# Designing a minibinder against sporulation protein YqfC

The target is YqfC from Bacillota, or possibly one domain of it: MQSRKRGRLQRLAGLLEIPQDIVMDLPRITMLGNKQLLIENHKGIIEYTSSLIRIKLNQGELIVTGTDLTLGNLQVEQILVEGTVGELKYDP

The starting binder has 87 residues: GKVYVYVDQKQGDKEQEFEFIMTADIKSKDDLIAELQKFASKAGRNYKREKLNDYDEDNKAITITLEDEDDDENYMTIRFSLNKLED

The two are predicted to dock like this:
């Protein structure tokens, strides 16, 4: 009788599953060459210049250094940085 | 010099607001408006409509609202100001 066993496993899996918002509140950073940088799950921007963009994260910040940096798109959950990216630094 | 940027963005049930400092060479009211429109056209390219508010002479500020065509639930408001907003 597999149906009872599956129901209990489903409850246990629910107990072991951490809400995605808590676990997946981590930033996802995707770099396309050195010209485009996509940051997901950001908490906003702290500082914006053509050579430095500081992005607030759930913990700490992401510091983007480069040349000709601009925001190519800004959404509640996504920032697209365009330009020439030289360095990325996680600064907790 | 410094341009103080204020962003208020809503996408359905999610809302986010923040402020930051941008560096730009602003020599006139028209420069500030042009910089805001340039920033908005890239940062807000996913929005279908924009509305530029009147220039605020007292605060030397200009505001643009970017929105989808059919509701108040999806928008981004961006304000460029040469003066820091009072807390």

The site spans two stretches of target strand and loop, H42–T49 and T70–E77, plus E82. Binder strand 2 runs along the first, while strand 1, helix 1 and the loop after it meet the second. All structures and binding effects here are computed and would need testing by experiment. Each mutant is built on the best design so far, the working design, and compared with it. Mutations always refer to the binder.

## Q9→D + R45→H

Q9, in strand 1, hydrogen-bonds to the backbone of target L74 and V76 and lies against Q75 and V76. Loop residue R45 bonds to the target's G72 backbone. The mutant ranks far lower, with no reliable docking. Both replacements are shorter and may not reach these partners.

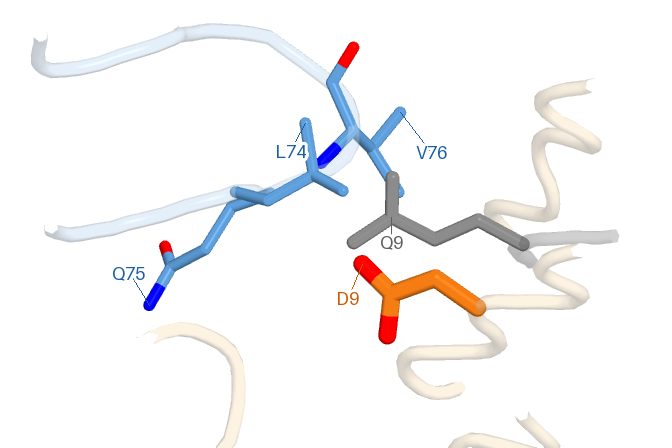
Q9→D beside target L74, Q75 and V76, with the old side chain gray, the new one orange and the target blue. Only one of the repeated predictions is pictured each time, with dashes for its possible hydrogen bonds; some don't hold up in repeat predictions, and the text doesn't count them.

## Q9→N + K10→E

Q9 keeps its amide but loses a methylene, while K10, which only grazes target V76, reverses charge. Predicted binding diminishes sharply, and the pose becomes uncertain. Lost reach at position 9 is plausible, though the charge change could contribute.

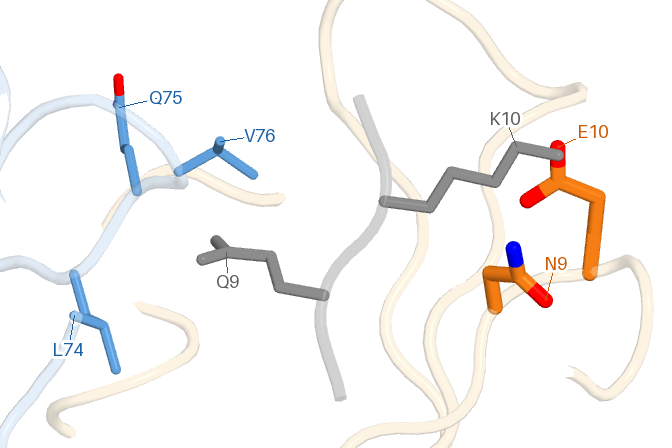
Q9→N + K10→E overlaid on the earlier pose, near target L74, Q75 and V76.

## F20→D + I21→F

In strand 2, F20 rests on target I45, I46 and Y48, and I21 pairs backbone to backbone with Y48. This mutant ranks much worse and has no dependable pose. Placing a carboxylate against hydrophobic residues is probably costly, and the ring at 21 may add strain.

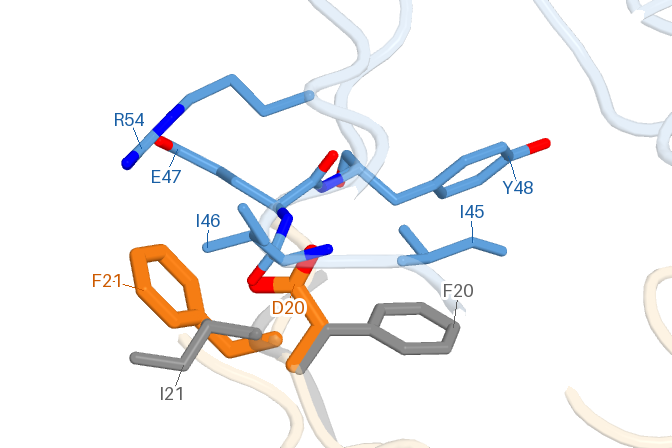
F20→D + I21→F overlaid on the earlier pose, with target I45–Y48 and R54.

## K10→Y + I21→D

The peripheral K10 becomes aromatic, and I21, the backbone partner of target Y48, becomes acidic. The pair is predicted to destabilize the complex severely, leaving no clear pose. Aspartate favors strands poorly, so it may undermine the pairing.

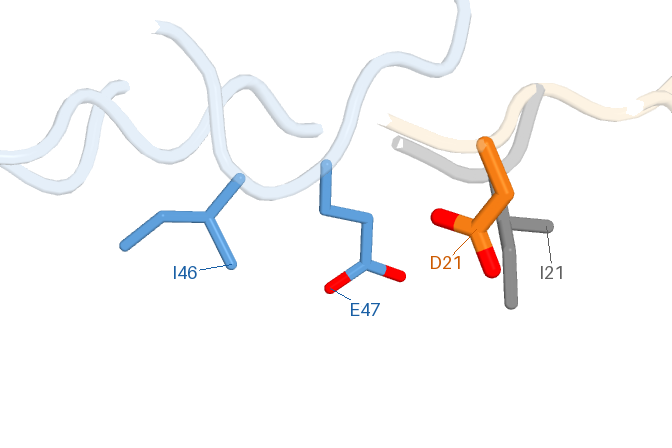
I21→D beside target I46 and E47.

## Q11→E + F18→N + D68→G

Q11, in strand 1, touches target V76 and bonds to its backbone. F18, in strand 2, covers target G44, I45 and L74, while loop residue D68 has no steady contact. The mutant ranks far lower and cannot be placed with confidence. Losing the ring that bridges both target stretches is the likeliest cause.

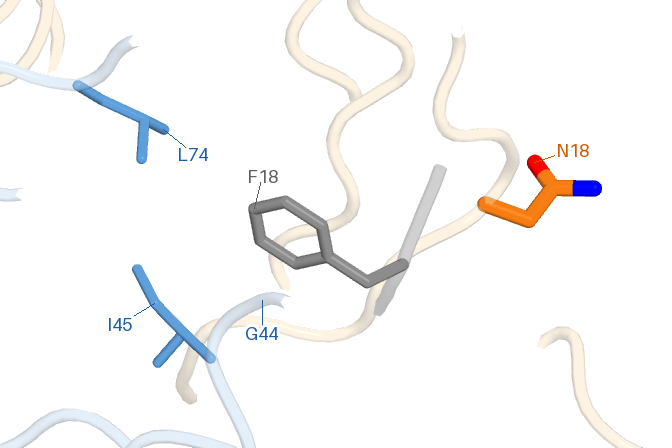
F18→N overlaid on the earlier pose, with target G44, I45 and L74.

## Q9→R + E19→Q + I21→L

Alongside Q9 and I21, which both bond to target backbone, this mutant changes E19, a strand 2 residue that skims target I45 and I46. It ranks lower. R9 lies along target L74–V76 and keeps the L74 bond but not the V76 bond, and L21 still pairs with Y48. Binder F18 and F20 gain packing, but Q16 loses its bond to target H42 and K42 its salt bridge to target E82. The lost polar contacts may outweigh the gains.

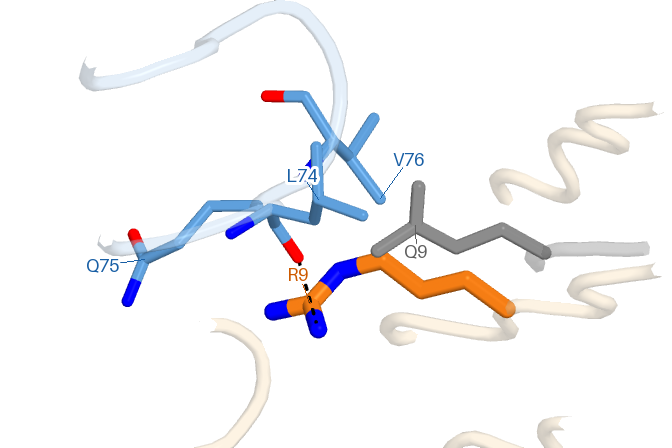
Q9→R against target L74, Q75 and V76.

## E19→Q + M22→P + F39→L

E19 is marginal to the interface, but M22 in strand 2 touches target Y48, and F39 in helix 1 sits on Y48 and L71. A large drop in binding is predicted, with no trustworthy pose. Proline may distort the strand, and leucine may underfill the space of the ring.

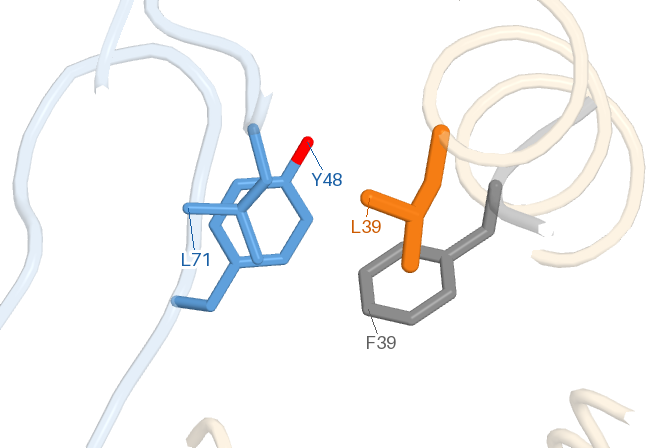
F39→L beside target Y48 and L71.

## K10→G + A43→P

K10 hardly meets the target, whereas A43, in helix 1, makes a backbone hydrogen bond with target L74. The mutant ranks far worse, without a settled pose. Proline lacks an amide hydrogen and disrupts helices, and glycine may loosen strand 1.

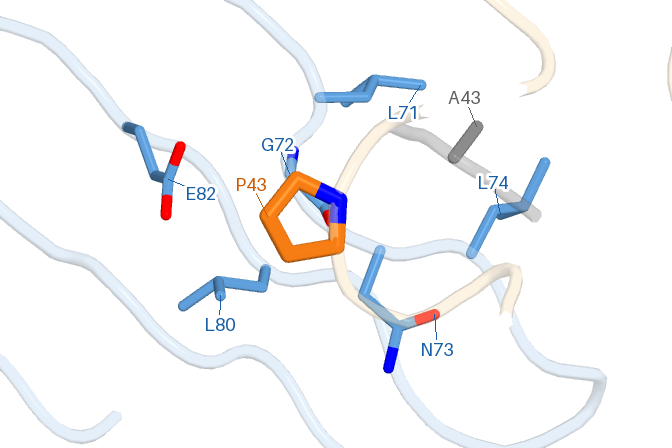
A43→P overlaid on the earlier pose, with target L71–L74, L80 and E82.

## Q9→T + R45→L

Both original side chains bond to the target backbone, Q9 at L74 and V76 and R45 at G72. These substitutions are predicted to diminish binding. T9 only brushes L74 and V76, and L45 makes no lasting contact. The binder's bonds to target H42 and E82 also vanish, and extra packing by F18 and F20 apparently cannot compensate.

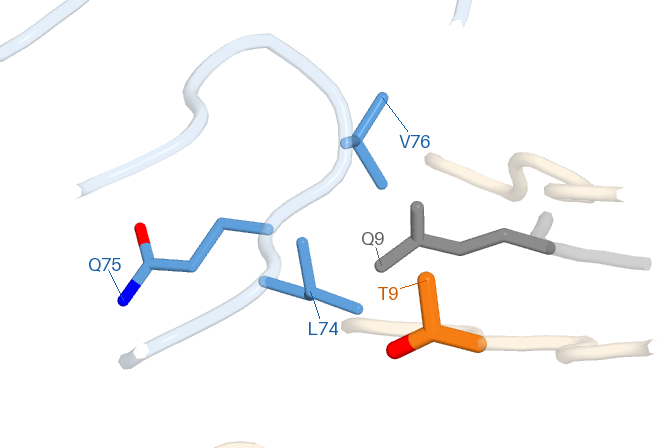
Q9→T beside target L74, Q75 and V76.

## Q9→I + F20→I + N46→Q

Q9 gives up its amide beside target L74–V76, and F20 its ring over I45, I46 and Y48. Loop residue N46, barely in reach of target N73 and Q75, grows longer. The mutant ranks higher and becomes the working design.

I9 packs along target L74–V76, I20 contacts I45 and E47, and Q46 bonds to the L74 backbone. Binder Q16 switches its bond from target H42 to V76, and A43 adds a backbone bond with target L71, although the K42 salt bridge goes. Q46 may replace a bond that Q9 supplied while I9 provides hydrophobic cover, but their effects are not separated.

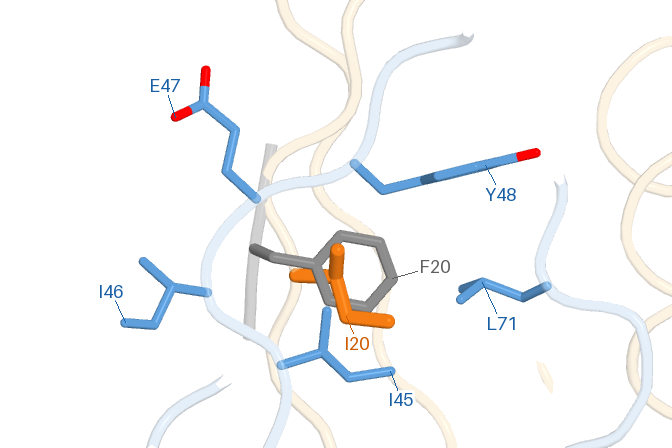
F20→I among target I45–Y48 and L71.

## E15→S + I20→F

E15, in strand 2, grazes target V76, and I20 lies on target I45 and E47. The ranking is essentially unchanged, so the working design stays. F20 regains its original packing, while binder I21 loses a backbone bond with target I46. Either hydrophobic residue seems acceptable at 20.

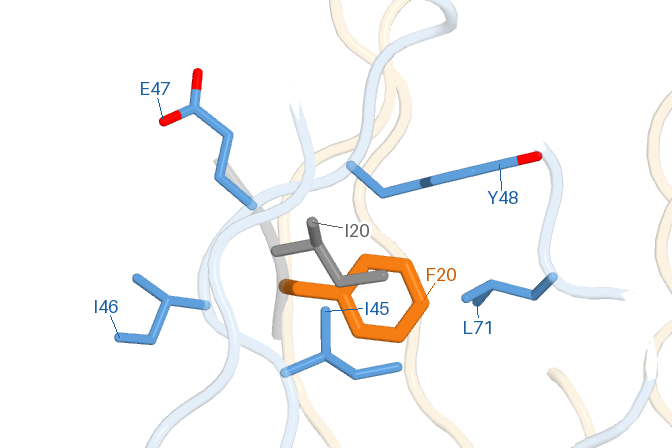
I20→F among target I45–Y48 and L71.

## K14→E + R45→K

K14, in strand 2, currently touches target V76. R45 packs against and bonds to target G72, and now forms a salt bridge with E82. The changes are predicted to destabilize the complex. E14 still touches V76, and K45 keeps the G72 bond and meets N73, but the salt bridge is gone. That loss could matter, as could repulsion between E14 and target E77.

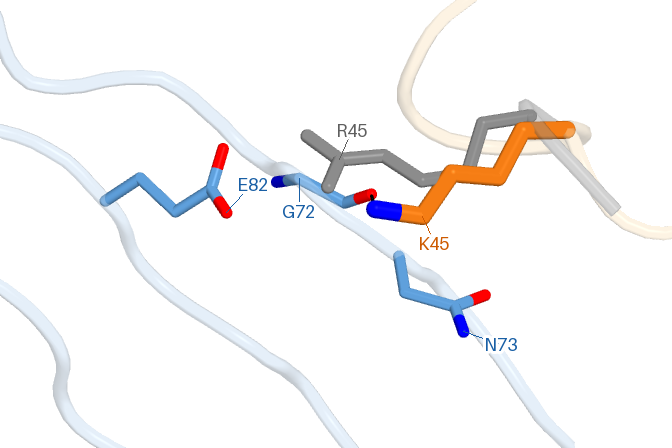
R45→K with target G72, N73 and E82.

## I9→D + M76→R

I9 covers target L74–V76, and binder M76, in strand 5, also touches L74. The mutant ranks far lower, with no credible pose. Crowding charges around a leucine probably spoils a hydrophobic patch.

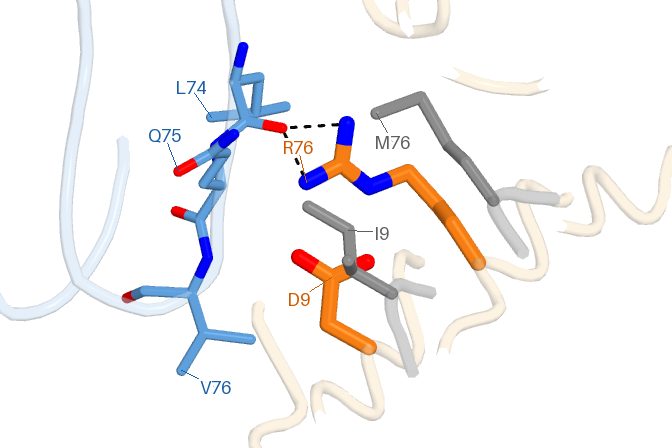
I9→D + M76→R near target L74, Q75 and V76.

## I21→V + L85→F

I21 pairs with the backbone of target I46 and Y48, while loop residue L85 has no steady contact. This combination is predicted to boost binding and is carried forward. V21 keeps the pairing, and F85 stays off the target. Binder Q11 gains contact with target Q75, K14 shifts from V76 to E77, and Q16 recovers its H42 bond, while V7 and Q16 lose some packing. Valine suits a strand, but the contacts do not reveal which mutation helps.

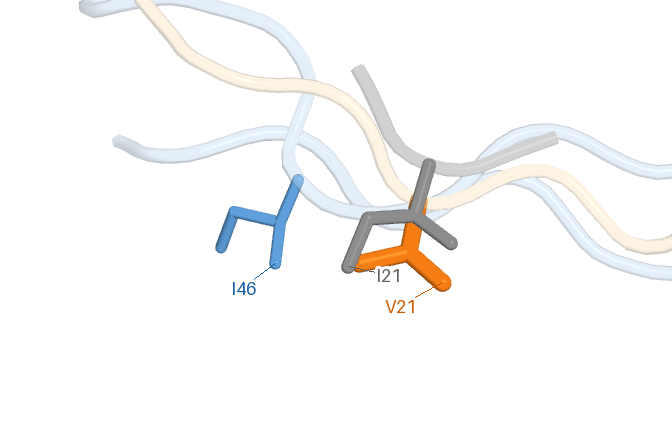
I21→V beside target I46.

## I9→T + F39→Y

Both mutations bring a hydroxyl to a packing position, I9 against target L74–V76 and F39 against Y48 and L71. The mutant ranks much worse, and its pose is unresolved. Threonine offers less hydrophobic surface, and the tyrosine hydroxyl may lack room or a partner.

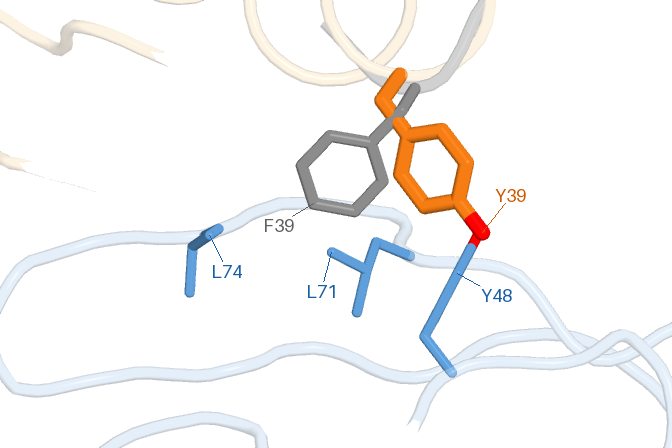
F39→Y overlaid on the earlier pose, with target Y48, L71 and L74.

## Q11→E + N53→D

Q11 lies on target Q75 and V76 and bonds to the V76 backbone, whereas loop residue N53 makes no regular contact. The mutant ranks better and takes over as the working design. E11 keeps the same contacts and D53 adds none, so they do not explain the gain. The result does suggest that Q11→E was not the main problem when it accompanied F18→N.

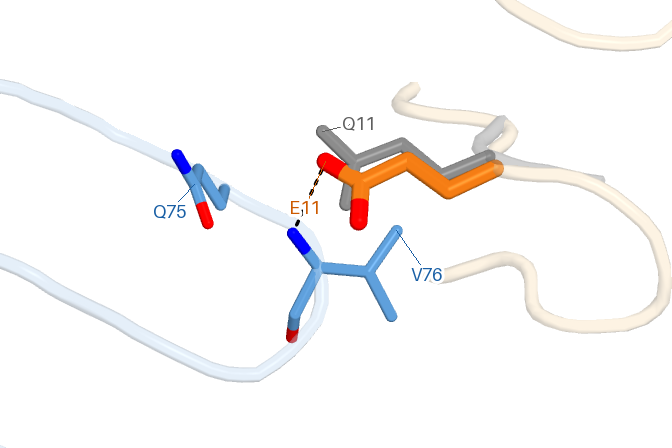
Q11→E against target Q75 and V76.

## I9→V + E19→D + T23→V

I9, on target L74–V76, loses a carbon. In strand 2, E19 skims target I45 and I46, and T23 skims Y48 and T49. Predicted binding falls steeply, with no reliable pose, and the mutations are dropped. Valine may be too short at 9, or aspartate may weaken strand 2.

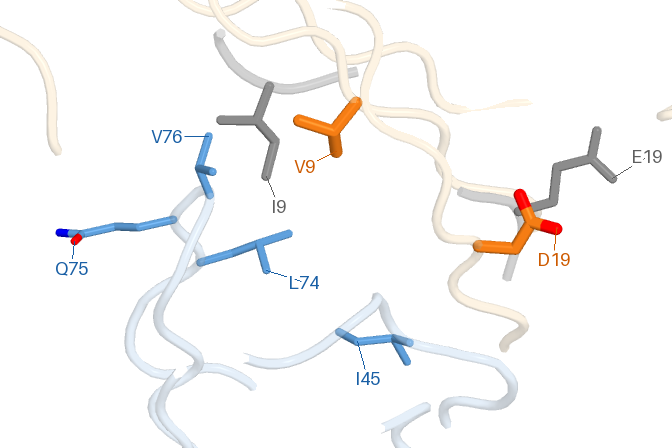
I9→V + E19→D overlaid on the earlier pose, with target I45 and L74–V76.

## The final design

The best design carries Q9→I + Q11→E + F20→I + I21→V + N46→Q + N53→D + L85→F. It ranks far higher than the start, with a confidently predicted interface.

Its sequence is: GKVYVYVDIKEGDKEQEFEIVMTADIKSKDDLIAELQKFASKAGRQYKREKLDDYDEDNKAITITLEDEDDDENYMTIRFSLNKFED

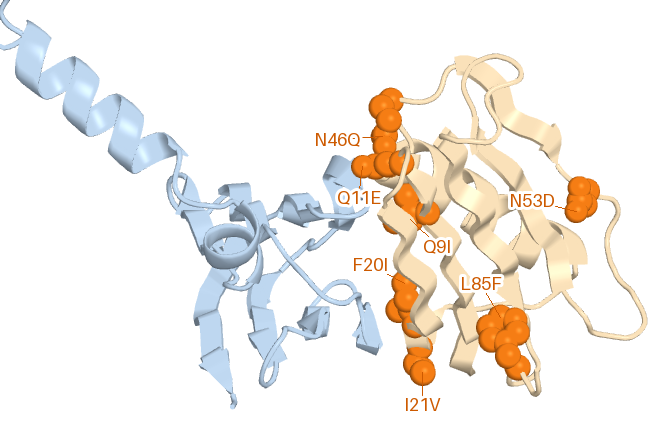
The final complex, with the target pale blue, the binder pale orange and the changed side chains as orange spheres.

## What this target wants from a binder

Every mutant combines changes, so these preferences are inferences. The predictions favor an intact strand paired with target I46 and Y48, with valine or isoleucine at binder position 21. They also favor hydrophobic cover from binder F18 over target G44, I45 and L74, from I20 or F20 over I45, and from M22 and F39 over Y48. Binder I9 and M76 complete the packing around target L74.

Polar contacts go largely to the target's backbone: binder E11 to V76, Q16 to H42 and V76, R45 to G72, and Q46 and the A43 main chain to L74. Binder K14 supplies a positive charge opposite target E77.

The predictions disfavor short side chains at binder position 9, polar or charged replacements at 18, 20, 21 and 76, proline at 22 or 43, and the substitutions tried for F39 and R45.